# Shaping a minibinder for a GbsR/MarR family regulator

The target is a GbsR/MarR family transcriptional regulator from Actinomycetes, possibly one domain of it, and the binder is a 63-residue minibinder.

Target sequence: MPNARGASGASLPSDFPDSIAELFEAHGWPRLVGRVLAELMLAEPPFLSTVQLCDRLGTSKGHLSSAITVLKAMGMIERYGVAGSRRHHYRLTPDAFVRAMHAAARPSRTLAELADQALGDVPAGSRTHDELTRMRDFYRFLAQRFPELVAEFEAQSR

Starting design: MSEEKKEKLQKLYNRFQKFYEDFFKEVKEKFGLSDEEVEILKKMMASIFIIMFLSQAYAILRS

A model of the two together, with the target as the first chain:
Amino acid sequence: MPNARGASGASLPSDFPDSIAELFEAHGWPRLVGRVLAELMLAEPPFLSTVQLCDRLGTSKGHLSSAITVLKAMGMIERYGVAGSRRHHYRLTPDAFVRAMHAAARPSRTLAELADQALGDVPAGSRTHDELTRMRDFYRFLAQRFPELVAEFEAQSR
Amino acid sequence: MSEEKKEKLQKLYNRFQKFYEDFFKEVKEKFGLSDEEVEILKKMMASIFIIMFLSQAYAILRS
């Protein structure tokens, strides 16, 4: 269990990128993805080149490329053109968190839809029909609950 | 980063952890999930909870 009772009352690590890396690791996500995202959240000006990211993170170009691919797929970051430079730069996508929320919520909607479609091909009353119904209902609940969770957490954070 | 922002981020982190655990307690009870099923669900939903935290953390950083 990440963040034992005593740890929940403890301070964040000494700098923000390490704190986000720890949060990511605690939830099964790669530390490097968390560190790249954190550096871009802090960046002034609000973009960094691949060279700057490699230097700040002490990582290889290959590892960085993998982390960038994940973050782009989530809609969190995008390539950014910098006047007077031929280097690739990255920044947080405008509305990054809205975009990331849609990407994160999509699998539940898709699974519910697939289960619902499959029910049309399966005899009512069968074990498979019961299982698909439970799957559909569960993922519909998750998909509906996601916006409520976001609103509740935002209200508590004010 | 200012001490005020560090304090706000720590408070946010503590609220996030409680919010996270309370949600999975709710779902476990509602759907009769085993501890193993809850752990699988936590992995499936990890991205959305991380993003929720980061959204509010970013708002603090930009304030």

The starting design meets the target with two helices. The first lays Phe16, Phe19, Phe23 and Phe31 along the target's helical stretch from Phe138 to Phe153, while binder Glu26 forms a salt bridge with target Arg145. The second brings Ile50, Ile51, Met52 and Leu54 against a largely hydrophobic surface that includes target Phe24, Met41, Phe97 and Val150.

All structures and binding outcomes here are computed, not measured. Each trial is built on, and compared with, the best design so far.

## Trial 1

Q: What is the predicted binding consequence of Gln56→Glu + Tyr58→Asn?

A: Essentially unaltered binding, so the starting design stays. Glu56 keeps the glutamine's contacts but puts a negative charge near target Glu154. The smaller Asn58 still reaches target Met41 and Phe97, though not Leu92. Neither apparent drawback shows in the combined result.

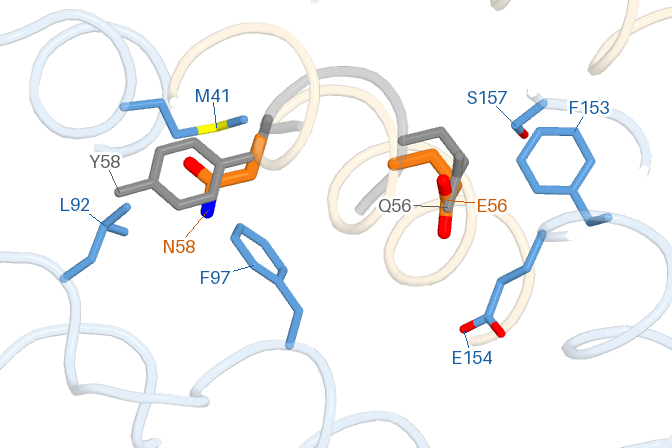
Gln56→Glu + Tyr58→Asn near target Met41, Leu92, Phe97 and Glu154, with old side chains gray, new ones orange and target residues blue. Here and below, any dashes link polar atoms that lie close in one sampled model; the description keeps to bonds found in a majority of the models.

## Trial 2

Q: Is the interaction with the target likely to be reinforced by Leu54→Phe?

A: No, it is likely undermined, and the mutation is dropped. Leu54 nestles among target Ile20, Phe24, Met41 and Phe97. The ring adds target Leu23 and Leu37 but loses Phe97, as does binder Tyr58. This pocket seems to suit the shape of leucine better.

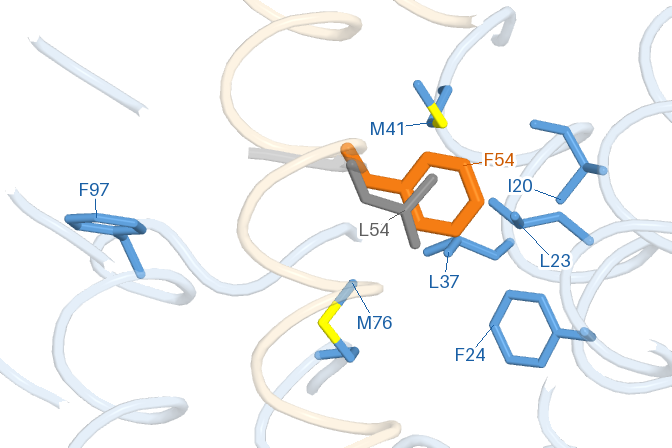
Leu54→Phe among target Ile20, Leu23, Phe24, Leu37, Met41 and Phe97.

## Trial 3

Q: Is the Phe16→Leu + Phe23→Pro + Lys42→Arg variant predicted to be a poorer binder than the best design so far?

A: No, a roughly equivalent one, and it is not adopted. Leu16 and Pro23 retain their contacts with target Phe153 and Leu149, respectively. Lys42 only grazes the target, and Arg42 finds no lasting partner. Proline usually strains a helix, so its tolerance here deserves caution.

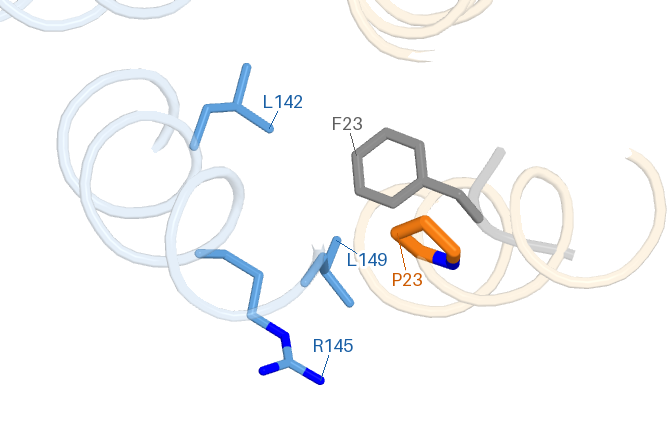
Phe23→Pro beside target Leu142, Arg145 and Leu149.

## Trial 4

Q: How is Phe19→Leu + Val27→Thr classified: predicted to be affinity-enhancing, affinity-reducing or neutral?

A: Affinity-enhancing, and both mutations are carried forward. Leu19 keeps the hydrophobic target residues Leu149 and Phe153 while giving up the polar Glu152 and Gln156. Position 27 shifts from target Phe138 to Phe141, and binder Phe49 now reaches target Leu149. The helices may seat more comfortably, but neither mutation can be credited alone.

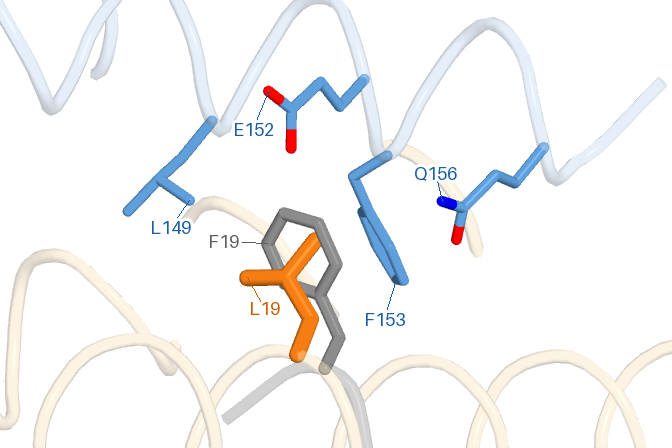
Phe19→Leu beside target Leu149, Glu152, Phe153 and Gln156.

## Trial 5

Q: True or false: Lys6→Ser + Tyr13→Asn + Lys30→Phe is expected to boost affinity.

A: False; predicted affinity goes down, and the set is discarded. Tyr13 rests against Ala10 and Leu12 in the target's N-terminal region, a hold that the short, polar Asn13 lacks. Phe30 only brushes target Phe141, where the lysine lay against it, and Ser6 gives up a marginal contact. Any of these losses could contribute.

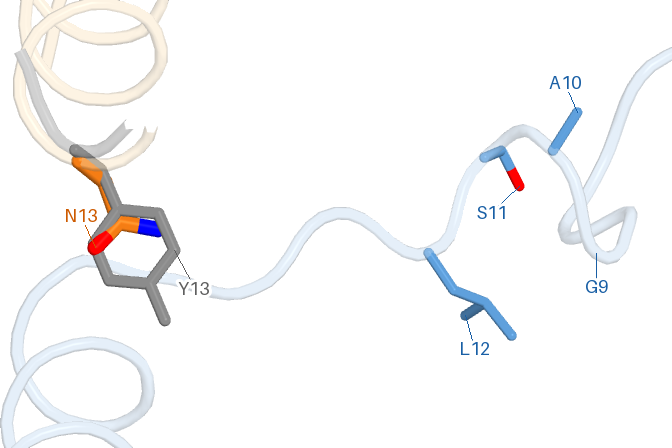
Tyr13→Asn near target Gly9, Ala10, Ser11 and Leu12.

## Trial 6

Q: Is Leu41→Tyr + Met52→Leu predicted to raise, lower or preserve binding?

A: It lowers it sharply, so neither mutation is kept. Tyr41 still meets target Phe138, and Leu52 adds target Met101 to the methionine's partners, Val150 and Phe153. The contacts do not explain the fall. A bulky ring at 41 or a branched side chain at 52 may fit poorly.

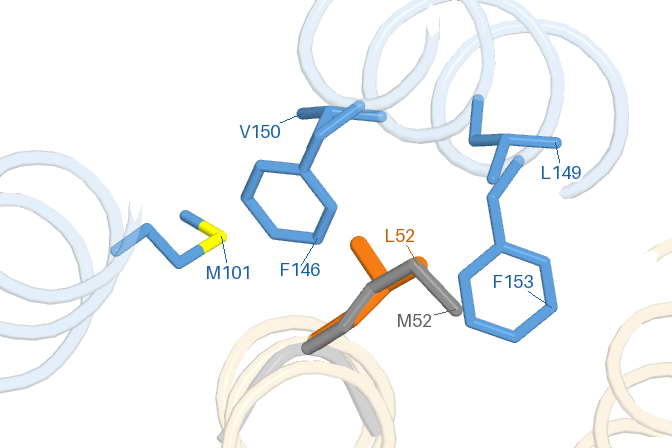
Met52→Leu among target Met101, Phe146, Leu149, Val150 and Phe153.

## Trial 7

Q: What does Leu12→Tyr mean for predicted binding?

A: Greatly reduced binding, so the binder keeps Leu12. Both side chains lie against target Phe153, and binder Arg62 even gains hydrogen bonds to the target backbone, so the contacts offer no clear cause. As the only mutation, however, tyrosine is responsible, perhaps because it is too large or polar for this spot.

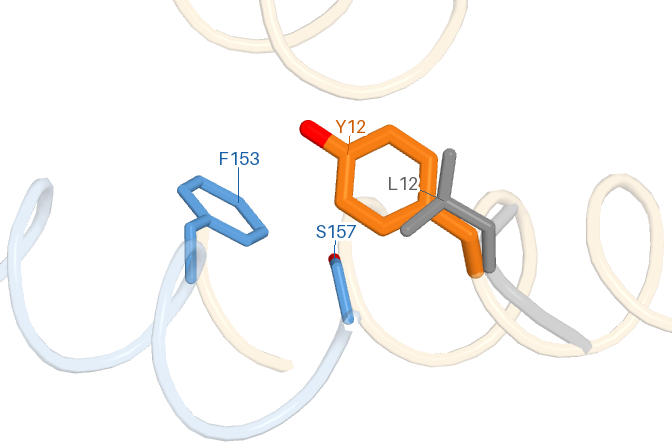
Leu12→Tyr beside target Phe153 and Ser157.

## Trial 8

Q: Is Phe53→Ser likely to reinforce the interaction?

A: No, it likely undermines it severely, and it is rejected. Phe53 presses against target Leu23, whereas serine loses that contact and merely skims target Phe153. Removing the ring probably leaves a hydrophobic gap, which a new hydrogen bond from binder Gln56 to target Ser157 does not offset.

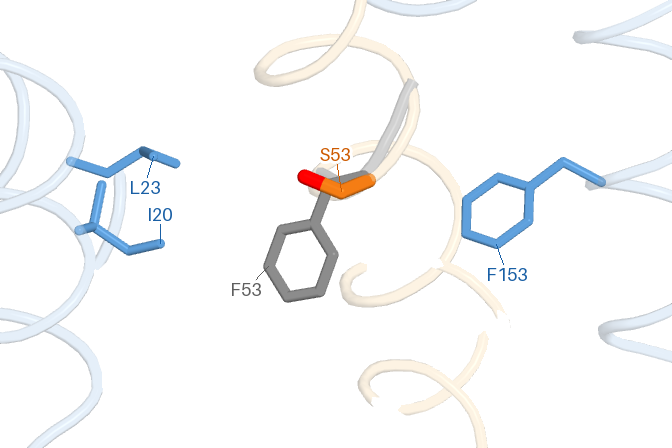
Phe53→Ser near target Ile20, Leu23 and Phe153.

## Trial 9

Q: Does Tyr13→Gly + Arg15→Phe make a poorer binder in the prediction?

A: Yes, a far poorer one, and the pair is dropped. Gly13 loses target Ala10 and Leu12, and glycine can also loosen a helix. Phe15 spreads over target Glu152, Phe153 and Gln156 but cannot make the arginine's hydrogen bond to the Gln156 backbone. Losing Tyr13 is a plausible link with trial 5, though neither trial isolates it.

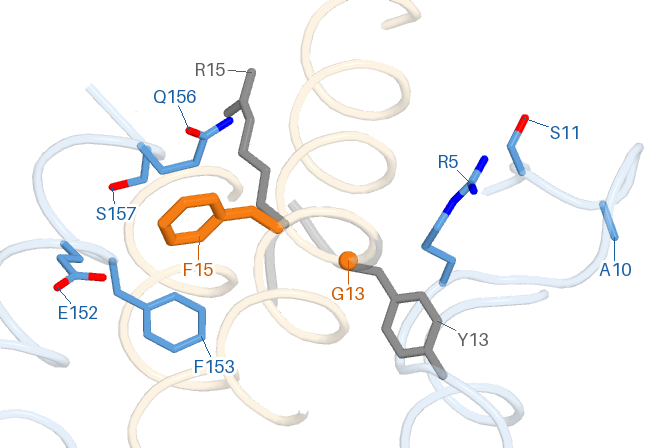
Tyr13→Gly + Arg15→Phe near target Ala10, Ser11, Glu152, Phe153 and Gln156.

## Trial 10

Q: Is the expected effect of Leu41→Phe + Leu54→Met affinity-enhancing, affinity-reducing or neutral?

A: Affinity-reducing, so both leucines stay. Phe41 adds target Leu142 to Phe138, and Met54 touches the same pocket residues as leucine. Elsewhere, binder Leu9 parts from target Phe16 and binder Ser47 from target Trp29. The substitutions may nudge the binder out of place, echoing the earlier setbacks involving these positions.

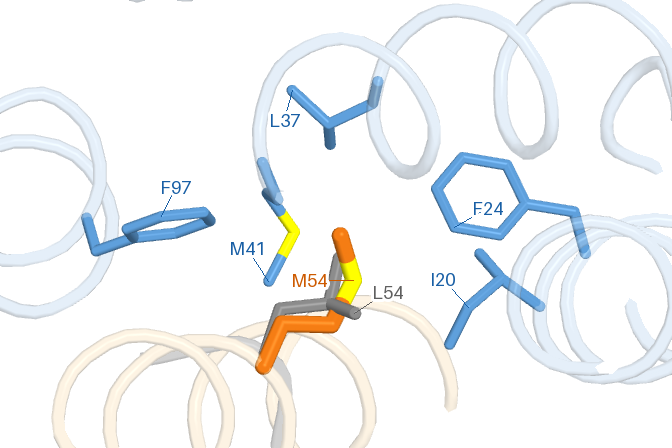
Leu54→Met among target Ile20, Phe24, Leu37, Met41 and Phe97.

## Trial 11

Q: True or false: Ala46→Leu + Met52→Tyr would boost predicted affinity.

A: False; it falls steeply, and the pair is set aside. Leu46 meets target His27 just as alanine does. Tyr52 extends to target Met101 and Phe146, but binder Phe16 loses target Phe153 and binder Arg15 loses target Gln156. Added bulk may displace the first helix; with trial 6, this hints that flexible methionine suits position 52.

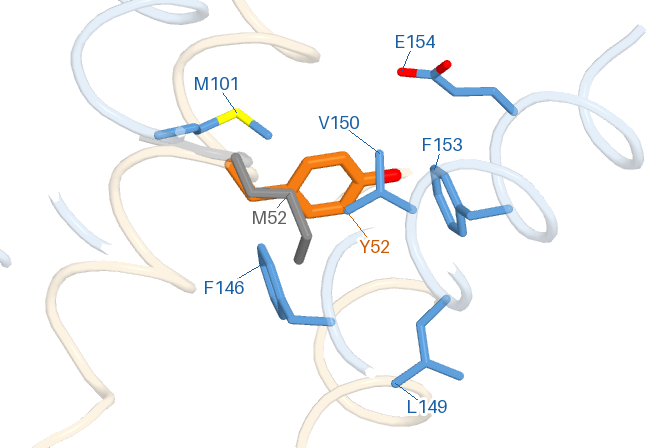
Met52→Tyr among target Met101, Phe146, Val150 and Phe153.

## Trial 12

Q: Is Phe31→Tyr + Met45→Phe + Phe49→His expected to raise, lower or preserve binding?

A: It lowers it greatly, and none is retained. Tyr31 keeps target Phe138 and Phe141 but loses Asp137, while Phe45 adds target Phe146 to Leu142. His49 leaves target Leu149 to hydrogen-bond with target His27. Trading hydrophobic contact for a polar one may be costly, though the other mutations could share the blame.

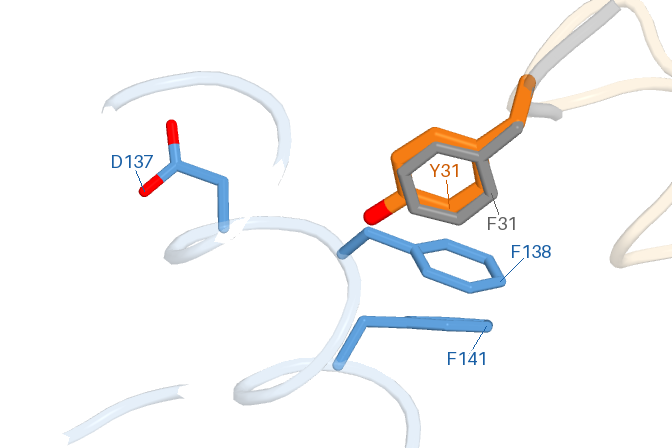
Phe31→Tyr beside target Asp137, Phe138 and Phe141.

## Trial 13

Q: What is the modelled binding consequence of Ile50→Leu?

A: Enhanced binding, and this becomes the best design so far. Ile50 touches target Phe24 and His27; leucine keeps both and also reaches Leu23 and Trp29. The side chains are the same size, so moving the branch farther from the backbone probably fills this aromatic-lined site better. Leucine also favors helices.

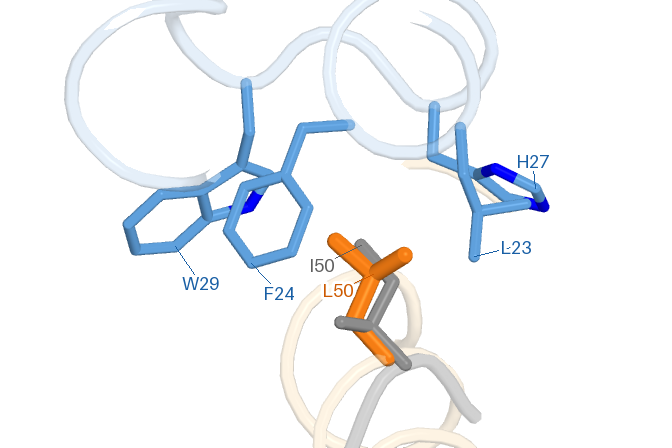
Ile50→Leu among target Leu23, Phe24, His27 and Trp29.

## Trial 14

Q: Is the interaction likely to be reinforced by Arg15→Asn + Ile48→Arg + Ser55→Gly?

A: Yes, likely reinforced, and all three are carried forward. Arg48 preserves the isoleucine's contacts with target Ala104 and Phe146 and adds a hydrogen bond to Ser108, as suits a long hydrocarbon stem with a polar tip. Asn15 and Gly55 largely withdraw from target Gln156 and Phe97, respectively. The new bond is an appealing explanation, but it is not tested alone.

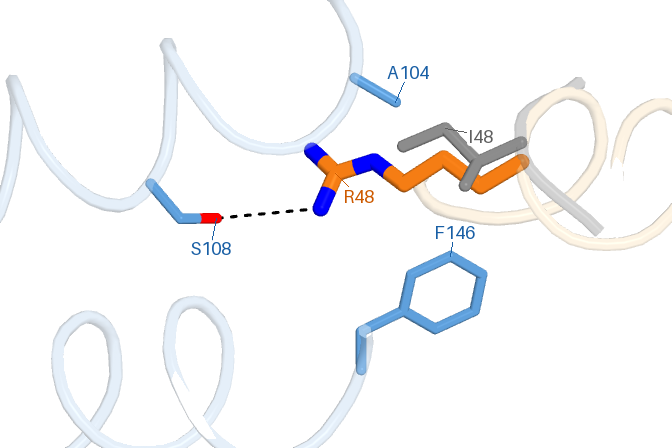
Ile48→Arg beside target Ala104, Ser108 and Phe146.

## Trial 15

Q: Is the Lys25→Gln + Ser47→Gly + Gln56→Glu variant expected to be a poorer binder?

A: No, it is about equivalent, and the best design so far stands. Position 25 stays clear of the target, and Gly47 has only a faint contact with target Trp29, where serine sat against it. Glu56 adds target Ser157 but again lies near the negative Glu154, with no evident net penalty.

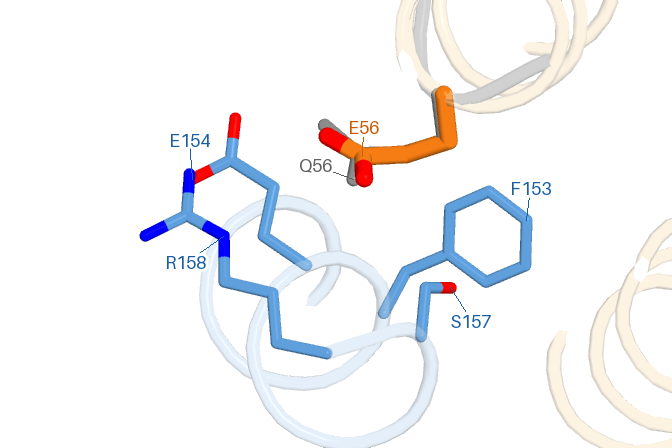
Gln56→Glu beside target Phe153, Glu154, Ser157 and Arg158.

## Trial 16

Q: Is Phe49→Arg predicted to be affinity-enhancing, affinity-reducing or neutral?

A: Affinity-reducing, so Phe49 stays. Its ring lies against target Phe146 and Leu149, while arginine abandons both to hydrogen-bond with target His27. Binder Met45 also loses target Leu142 and Phe146. Like the histidine in trial 12, a polar group here appears a poor exchange for hydrophobic packing.

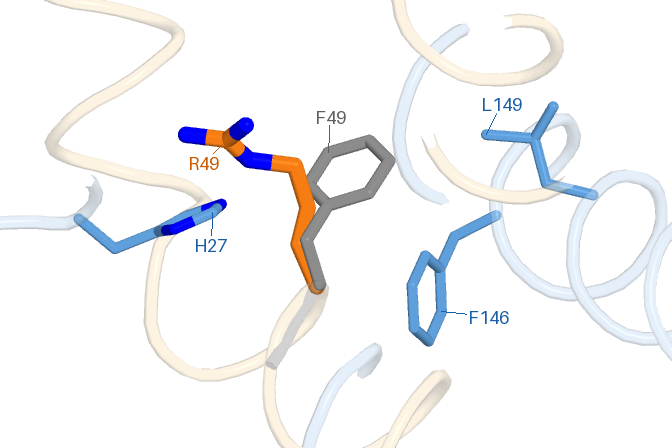
Phe49→Arg near target His27, Phe146 and Leu149.

## The overall best design

The best design comes from trial 14 and carries Arg15→Asn + Phe19→Leu + Val27→Thr + Ile48→Arg + Ile50→Leu + Ser55→Gly. It is predicted to bind far better than the starting design, with a confidently modelled interface.

Final sequence: MSEEKKEKLQKLYNNFQKLYEDFFKETKEKFGLSDEEVEILKKMMASRFLIMFLGQAYAILRS

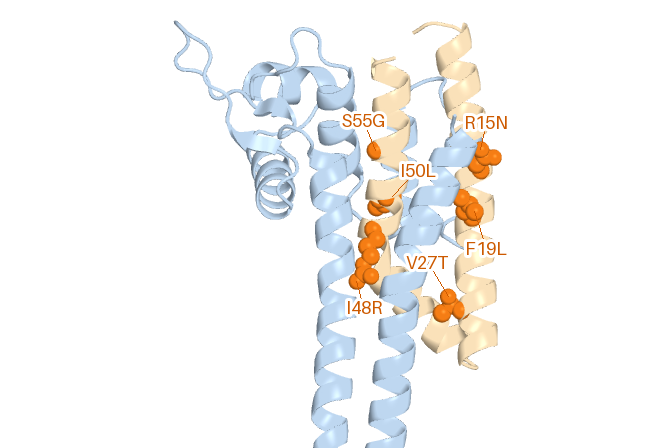
The whole final complex, with the target pale blue, the binder pale orange and side chains that differ from the start as orange spheres.

## What this target wants from a binder

The predictions favor closely fitted hydrophobic side chains on the binder's second helix. Single mutations support phenylalanine at 49 against target Phe146 and Leu149, leucine at 50 against Phe24 and Trp29, phenylalanine at 53 against Leu23, and leucine at 54 among Ile20, Phe24, Met41 and Phe97. Combined mutations suggest, less firmly, keeping Leu41 and Met52 and placing arginine at 48, within reach of target Ser108.

On the first helix, they favor leucine at 12 against target Phe153 and, more tentatively, Tyr13 against the target's N-terminal region and the Leu19 and Thr27 pairing. Binder positions 25, 42 and 56 appear tolerant of the changes tried.

The predictions disfavor aromatic rings at binder positions 12 and 54, and probably at 41 and 52, as well as polar replacements at 49 and 53. Extra contacts or a new hydrogen bond seem to offer little when they come at the expense of the hydrophobic fit.